Engineer: The target is a phage tail assembly protein from Listeria: MLNLQQLQAKTINIVWVDGETISLNQPTVKIIRKIEVSGGELEGVVDAVHEIINNNASGRKFSKKEIEELPMHALKAIASEVAEFKAEADNNPN

The starting binder is a 124-residue nanobody: QVQLQESGGGLVQAGESLRLSCAASGGADDIVSMGWFRQAPGKEREFVASIRLFSHERYAMDFVKGRFTISRDNSKNTLYLQMNSLKPEDTAVYYCAARTLELRGGRFIWEIYWGQGTQVTVSS

Here is the predicted structure of the unmutated complex.
């Protein structure tokens, strides 16, 4: 029996600047599609990262300003980790 | 432009080991993941293993699980593939690949770069 509730997806774990580990829920198809339709525009990626990081296990809230004030390297790291879920699926046989 | 140079291939007997290397240059700061693919004669190129640069997470296909280990030396921008318990069916050209995420003109652009390949031949 296929149980969608039990399907384990990789989690994204981030140690925030204050030292707290933030466990992100797996990005949904809807969120991944938002990144794709933005065409990679920086503001679109910022908006997507903001939505994704606020979907975390502890319910911690992050402002859009907190995302916008990240060093570009940090924003890039978060975005690449989310995008690599899609790339890994593309490399695996279904 | 990222340039990738593989080395370490060769002719070995079944059961022996090889270590492949891939040196990355020319834009390595944009690399977000690196991996190995292989292509046997008359077959399509297939994914073998990868490593994510930020999380250090590794992924390998089941057909090499337990035999191949992917690793990276950040200080030298060099990717490795330790290949143990080699079998004749592992015979292929092994390609290094790097995925980059570049910010250009206000957009994140994904690219993939390939090395020239290194031949691995495993005789029975």
């Amino acid at each position: 029996m296929l149980n969608l509730q039990q399907l384990q997806a990789k989690t994204i774990n981030i140690v925030w600047v204050d030292g707290e580990t933030i466990s992100l829920n797996q990005p949904t198809v809807k969120i991944i599609r938002k990144i794709e339709v933005s065409g990679g525009e920086l503001e679109g990626v910022v908006d997507a990262v903001h939505e994704i990081i606020n979907n975390n296990a502890s319910g911690r809230k992050f402002s859009k300003k907190e995302i916008e004030e990240l060093p570009m390297h940090a924003l890039k790291a978060i975005a690449s980790e989310v995008a690599e879920f899609k790339a890994e699926a593309d490399n695996n046989p279904n | 432009q990222v340039q990738l140079q593989e080395s370490g291939g060769g002719l070995v007997q079944a059961g022996e080991s090889l270590r492949l290397s891939c040196a990355a240059s020319g834009g390595a700061d944009d690399i977000v993941s690196m991996g190995w693919f292989r292509q046997a004669p008359g077959k399509e190129r297939e994914f073998v293993a990868s490593i994510r640069l930020f999380s250090h997470e590794r992924y390998a296909m089941d057909f090499v699980k337990g035999r191949f280990t992917i690793s990276r030396d950040n200080s030298k921008n060099t990717l490795y593939l330790q290949m143990n318990s080699l079998k004749p069916e592992d015979t292929a050209v092994y390609y290094c690949a790097a995925r980059t995420l570049e910010l250009r003109g206000g957009r994140f652009i994904w690219e993939i770069y390939w090395g020239q390949g290194t031949q691995v031949t495993v005789s029975s």

How does it sit?

Analyst: It has no reliable predicted placement, so its contacts are unknown. Every structure and outcome here is computed, and none is measured in an assay. Numbering runs sequentially along each chain, without an antibody scheme.

Engineer: The first step changes the binder's CDR2 and CDR3 loops. Is predicted binding worse or better with F54K/L101M?

Analyst: Worse. The placement stays uncertain, so contacts offer no explanation.

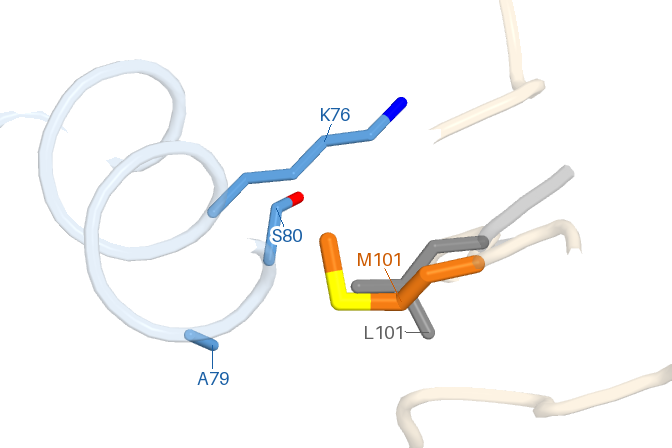
L101M near target K76, A79 and S80, with the old side chain gray, the new one orange and target residues blue. Only one of the repeated predictions is pictured each time, with dashes for its possible hydrogen bonds; a bond that most other predictions lack is treated as absent in the text.

Engineer: What's the likely effect of D30Q/F108Q, in CDR1 and CDR3?

Analyst: Likely a loss in binding. A charge and an aromatic ring go together, and their effects can't be separated.

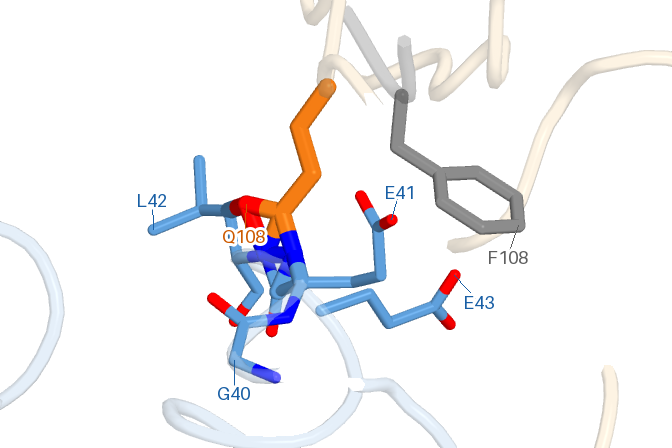
F108Q near target G40, E41 and L42, with the old binder laid onto the new pose.

Engineer: True or false: relative to the start, F54G/E57L in CDR2 would favor binding.

Analyst: False; removing this ring and this acid is predicted to disfavor it. There is still no dependable pose to interpret.

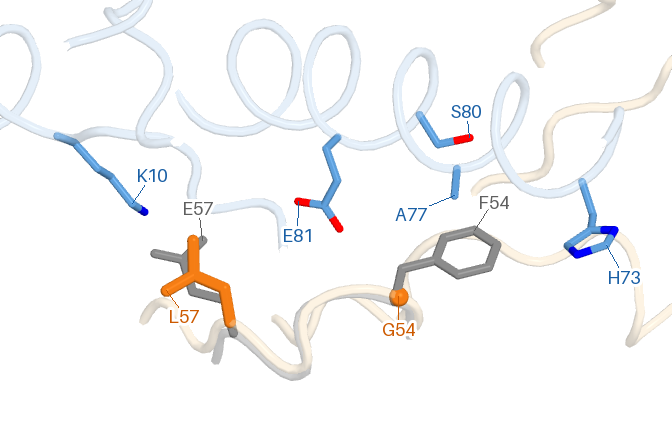
F54G/E57L near target K10, A77, S80 and E81.

Engineer: Is modelled binding worse or better with S55D/G106D, which adds acids to CDR2 and CDR3?

Analyst: Worse. The target's many acidic residues might repel them, but without a settled pose that is a guess.

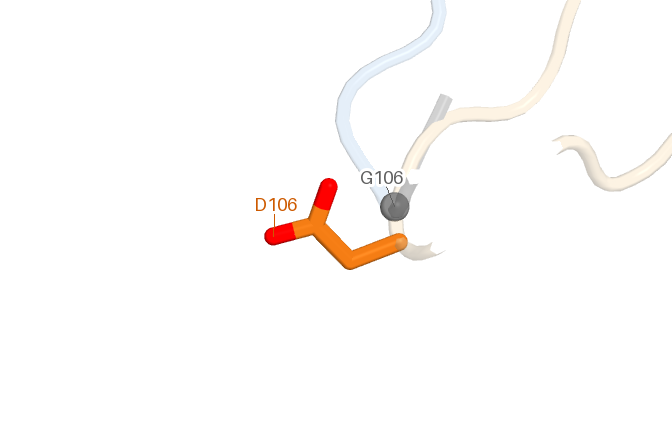
G106D, with no target residue close enough to draw.

Engineer: What's the likely effect of D29E/L101G/F108L, across CDR1 and CDR3?

Analyst: Likely a loss. Two hydrophobic side chains shrink, and the placement remains unresolved. The start is still the working design.

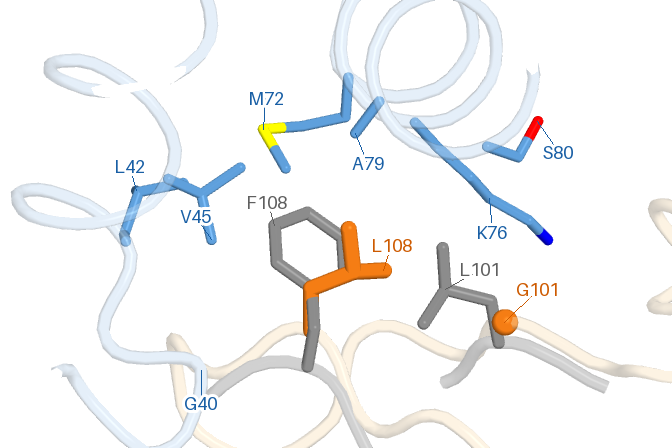
F108L/L101G near target L42, V45, M72 and K76.

Engineer: True or false: S55T/L103F/G106N, in CDR2 and CDR3, would favor binding.

Analyst: True, by prediction, and this becomes the working design. A credible pose appears: binder T55 rests against target E81, F103 meets target L42 and M72, and N106 forms a backbone-to-backbone hydrogen bond with target L42. The ring plausibly suits those hydrophobic helix residues, though no single change can take the credit.

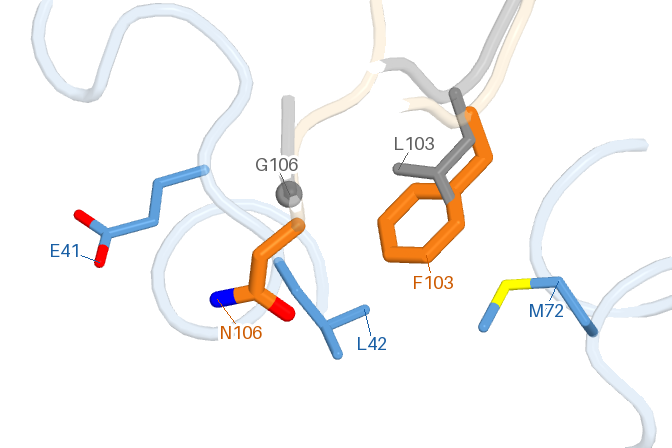
G106N/L103F beside target E41, L42 and M72.

Engineer: Next is D30Y/F108Y. Binder D30 has a salt bridge to target K76. Binder F108 nestles among target L42, V45, M72, L75 and K76, its backbone bonded to G40. Worse or better?

Analyst: Far worse in the prediction, and the pose becomes unreliable. Losing the charge pair could hurt, as could pushing a hydroxyl into a greasy patch.

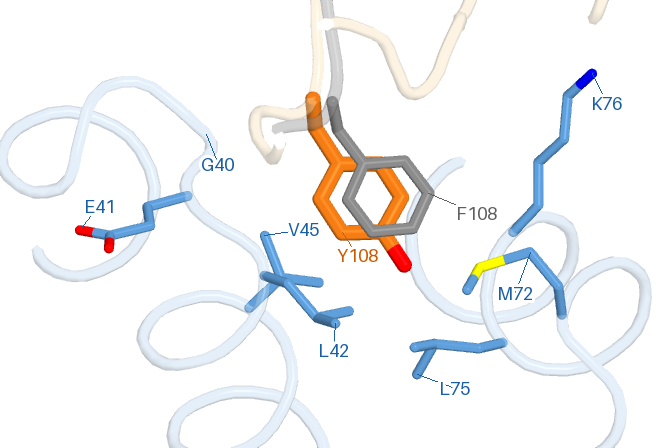
F108Y laid onto the earlier pose, near target L42, V45, M72 and L75.

Engineer: What's the likely effect of L101S/F108Y/W110I? Besides F108 in its patch, binder L101 touches target K76, A79 and S80, and W110 touches target I35 and A83.

Analyst: Likely a large loss, with no clear placement left. Altering three hydrophobic contacts together probably undermines CDR3's hold.

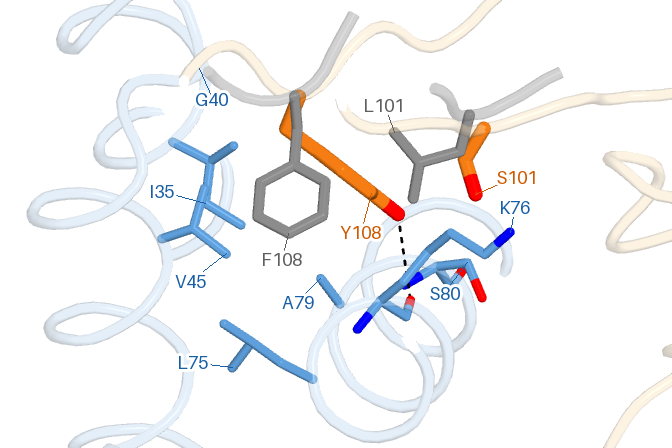
F108Y/L101S near target V45, L75, K76 and A79.

Engineer: D30E/Y59G/F103L alters the bridge to target K76, a light CDR2 contact with target E88 and N91, and the ring on target L42 and M72. True or false: it would favor binding.

Analyst: False; it is expected to disfavor binding, and the pose turns uncertain. Leucine may cover the patch less well, but the other changes could matter too.

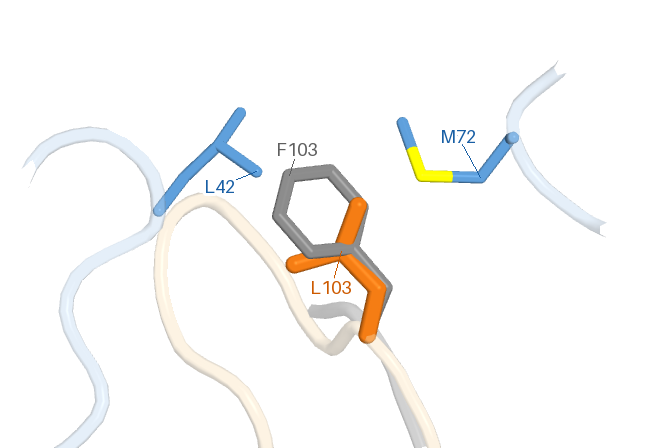
F103L beside target L42 and M72.

Engineer: Binder V32, in CDR1, lies against target S80, and F54 against target A77 and S80. Is predicted binding worse or better with V32A/F54Y?

Analyst: Better, and both carry forward. Binder Y54 keeps the ring's contacts, A32 grazes target S80 and E84, and W110 reaches target E84. However, binder R99 loses its salt bridge to that glutamate, and L101 its backbone bond to target K76. The contacts don't clearly explain the gain.

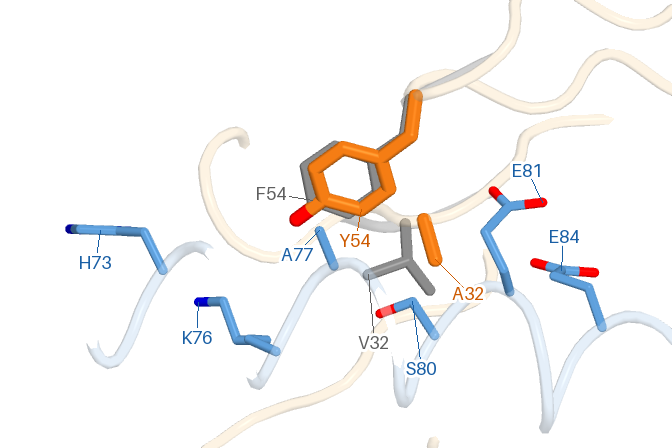
F54Y/V32A near target A77, S80, E81 and E84.

Engineer: What's the likely effect of E57D/L101I/I112L? Binder E57 pairs with target K10, L101 lies on target K76, A79 and S80, and I112 in CDR3 brushes target N94.

Analyst: Likely a loss. Binder I101 keeps those contacts and bonds to target K76, while W110 shifts from target E84 to I35. Neither D57 nor L112 holds a steady contact, and the shorter acid probably can't reach the target's lysine.

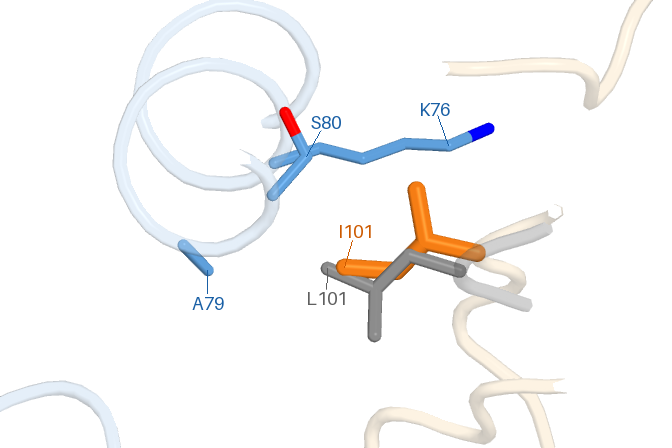
L101I beside target K76, A79 and S80.

Engineer: Binder A28 in CDR1 and L53 in CDR2 have no lasting target contact. True or false: A28I/L53R would favor binding.

Analyst: True in the model, and both join the working design. Neither new residue engages the target steadily, so the effect may be indirect. Binder framework residue F47 now meets target N91, while binder R52 and Y54 gain contacts with target E81.

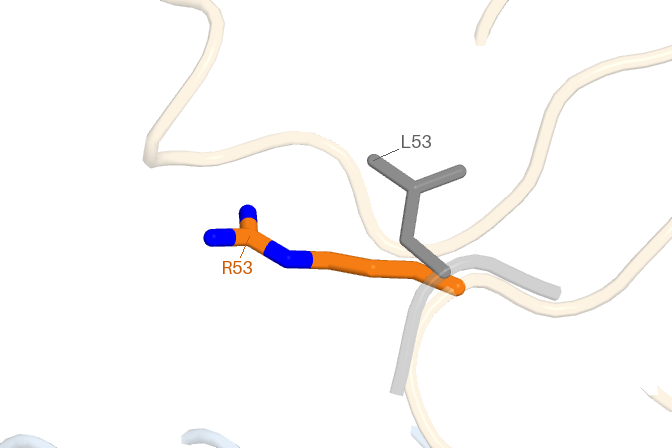
L53R, with no target residue within drawing range.

Engineer: Binder R52 forms salt bridges with target E81 and E88 and leans on E84 and F85. Binder F103 and F108 cover the patch around target L42. Is binding worse or better with R52S/F103L/F108M?

Analyst: Far worse, as computed, with no trustworthy pose. Serine can't replace the bridges, and losing both rings probably compounds that.

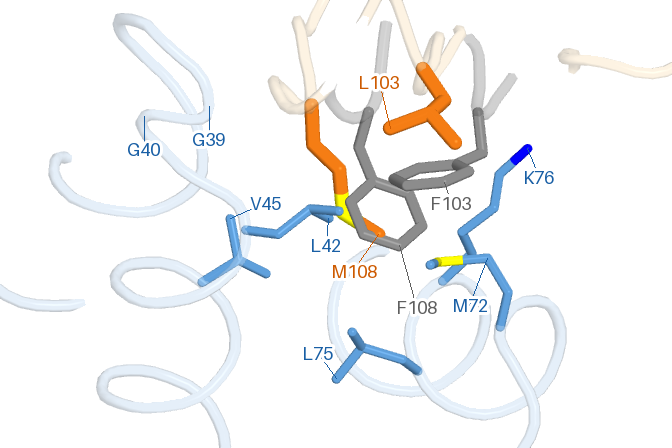
F108M/F103L near target L42, V45, M72 and L75.

Engineer: What's the likely effect of Y54N/R107G/F108R? Binder Y54 lies along target A77, S80 and E81, R107 in CDR3 pairs with target E41, and F108 occupies the hydrophobic patch.

Analyst: Likely a large loss, and the placement is no longer dependable. A charge among hydrophobic residues would be costly, as might losing Y54's ring and R107's bridge.

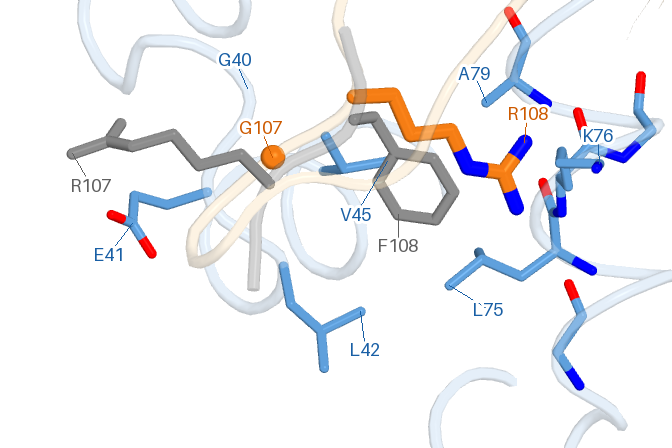
F108R/R107G laid onto the earlier pose, near target E41, L42, V45 and M72.

Engineer: Binder D29 grazes target K76, while H56 and R58 in CDR2 make no steady contact. True or false: D29S/H56G/R58P would favor binding.

Analyst: True, as predicted, and all three are kept. Binder S29 still grazes target K76, and P58 brushes target K10. The binder regains R99's bridge to target E84 and L101's bond to target K76, but L101, N106 and W110 lose contacts with target S80, E41 and E84, respectively. Glycine and proline may reshape CDR2, though the cause is unclear.

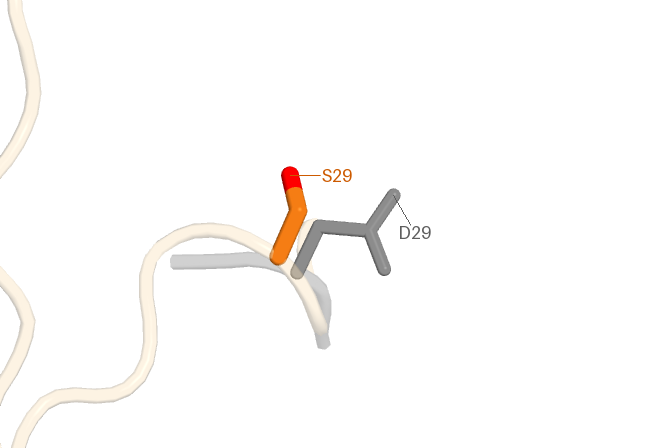
D29S, with no target residue near enough to show.

Engineer: R52K/Y54N/F108Y alters the arginine bridging target E81 and E88, the ring along target A77 and S80, and the ring beside target V45. Is predicted binding worse or better?

Analyst: Far worse, with no reliable pose. Lysine keeps the charge but lacks arginine's broad hydrogen-bonding group. The other two changes also appear in earlier losses, so blame can't be assigned.

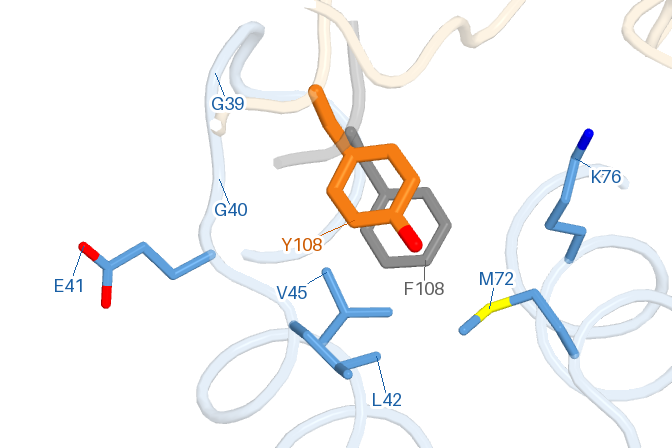
F108Y laid onto the earlier pose, near target G40, L42, V45 and M72.

Engineer: What's the likely effect of L101E/I109Y/W110K? Binder L101's backbone bonds to target K76, and I109 skims target S38 and G39. Binder W110 bonds to the backbone of target I35 and E36 and lies against S80 and A83.

Analyst: Likely a large loss. The pose becomes uncertain, perhaps because charged side chains poorly replace leucine and tryptophan against the target's helices.

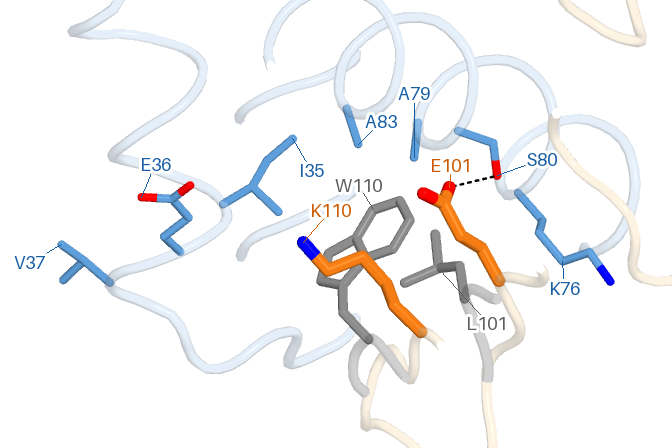
L101E/W110K near target I35, E36, K76, S80 and A83.

Engineer: Binder S50 in CDR2 just reaches target E84 and E88, R107 pairs with target E41, and I109 skims target S38 and G39. True or false: S50K/R107K/I109Y would favor binding.

Analyst: False; it is predicted to disfavor binding strongly. Binder K50 gains salt bridges to target E84 and E88, but K107 loses the bridge to target E41, Y109 has no steady contact, and R52 loses its bond to target E81's backbone. The added lysine may disturb its neighbors, so new salt bridges don't guarantee a gain.

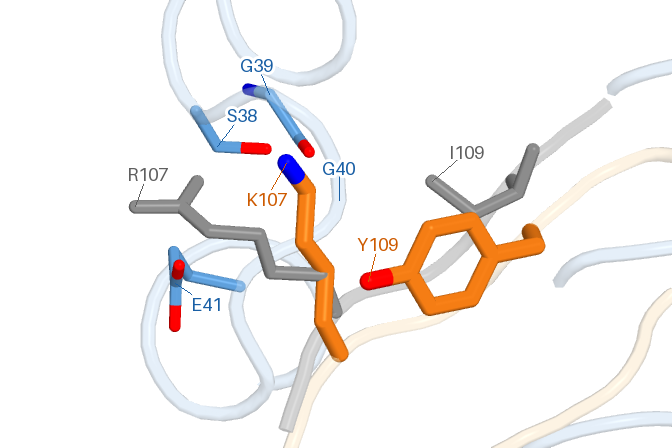
R107K/I109Y near target S38, G39, G40 and E41.

Engineer: Which design is best overall?

Analyst: The one carrying A28I/D29S/V32A/L53R/F54Y/S55T/H56G/R58P/L103F/G106N, predicted to bind far better than the start, with a confidently modelled interface: QVQLQESGGGLVQAGESLRLSCAASGGISDIASMGWFRQAPGKEREFVASIRRYTGEPYAMDFVKGRFTISRDNSKNTLYLQMNSLKPEDTAVYYCAARTLEFRGNRFIWEIYWGQGTQVTVSS

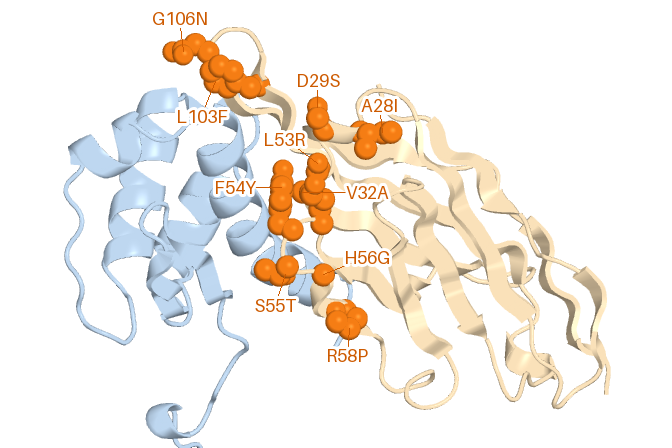
The final complex, with the target pale blue, the binder pale orange and side chains that differ from the start as orange spheres.

Engineer: What does this target want from a binder?

Analyst: The predictions favor phenylalanines at binder 103 and 108, covering the target's hydrophobic patch of L42, V45, M72 and L75. Binder residues 106 and 108 bond through their backbones to the target's G39 to L42 stretch, R107 pairs with target E41, and W110 supplies both bulk and hydrogen bonds.

Along the target's helix, they favor complementary charges: binder R52 against target E81 and E88, R99 against target E84, and D30 against target K76. An aromatic ring at binder 54 covers target A77 and S80, while T55 hydrogen-bonds to target E81.

They argue against shortening binder E57, putting charges at 101, 108 or 110, or trading the bridging arginines for lysine. Every variant replacing F108 is predicted to fare worse, even with tyrosine. Since all changes come in groups, these preferences for individual positions remain inferences.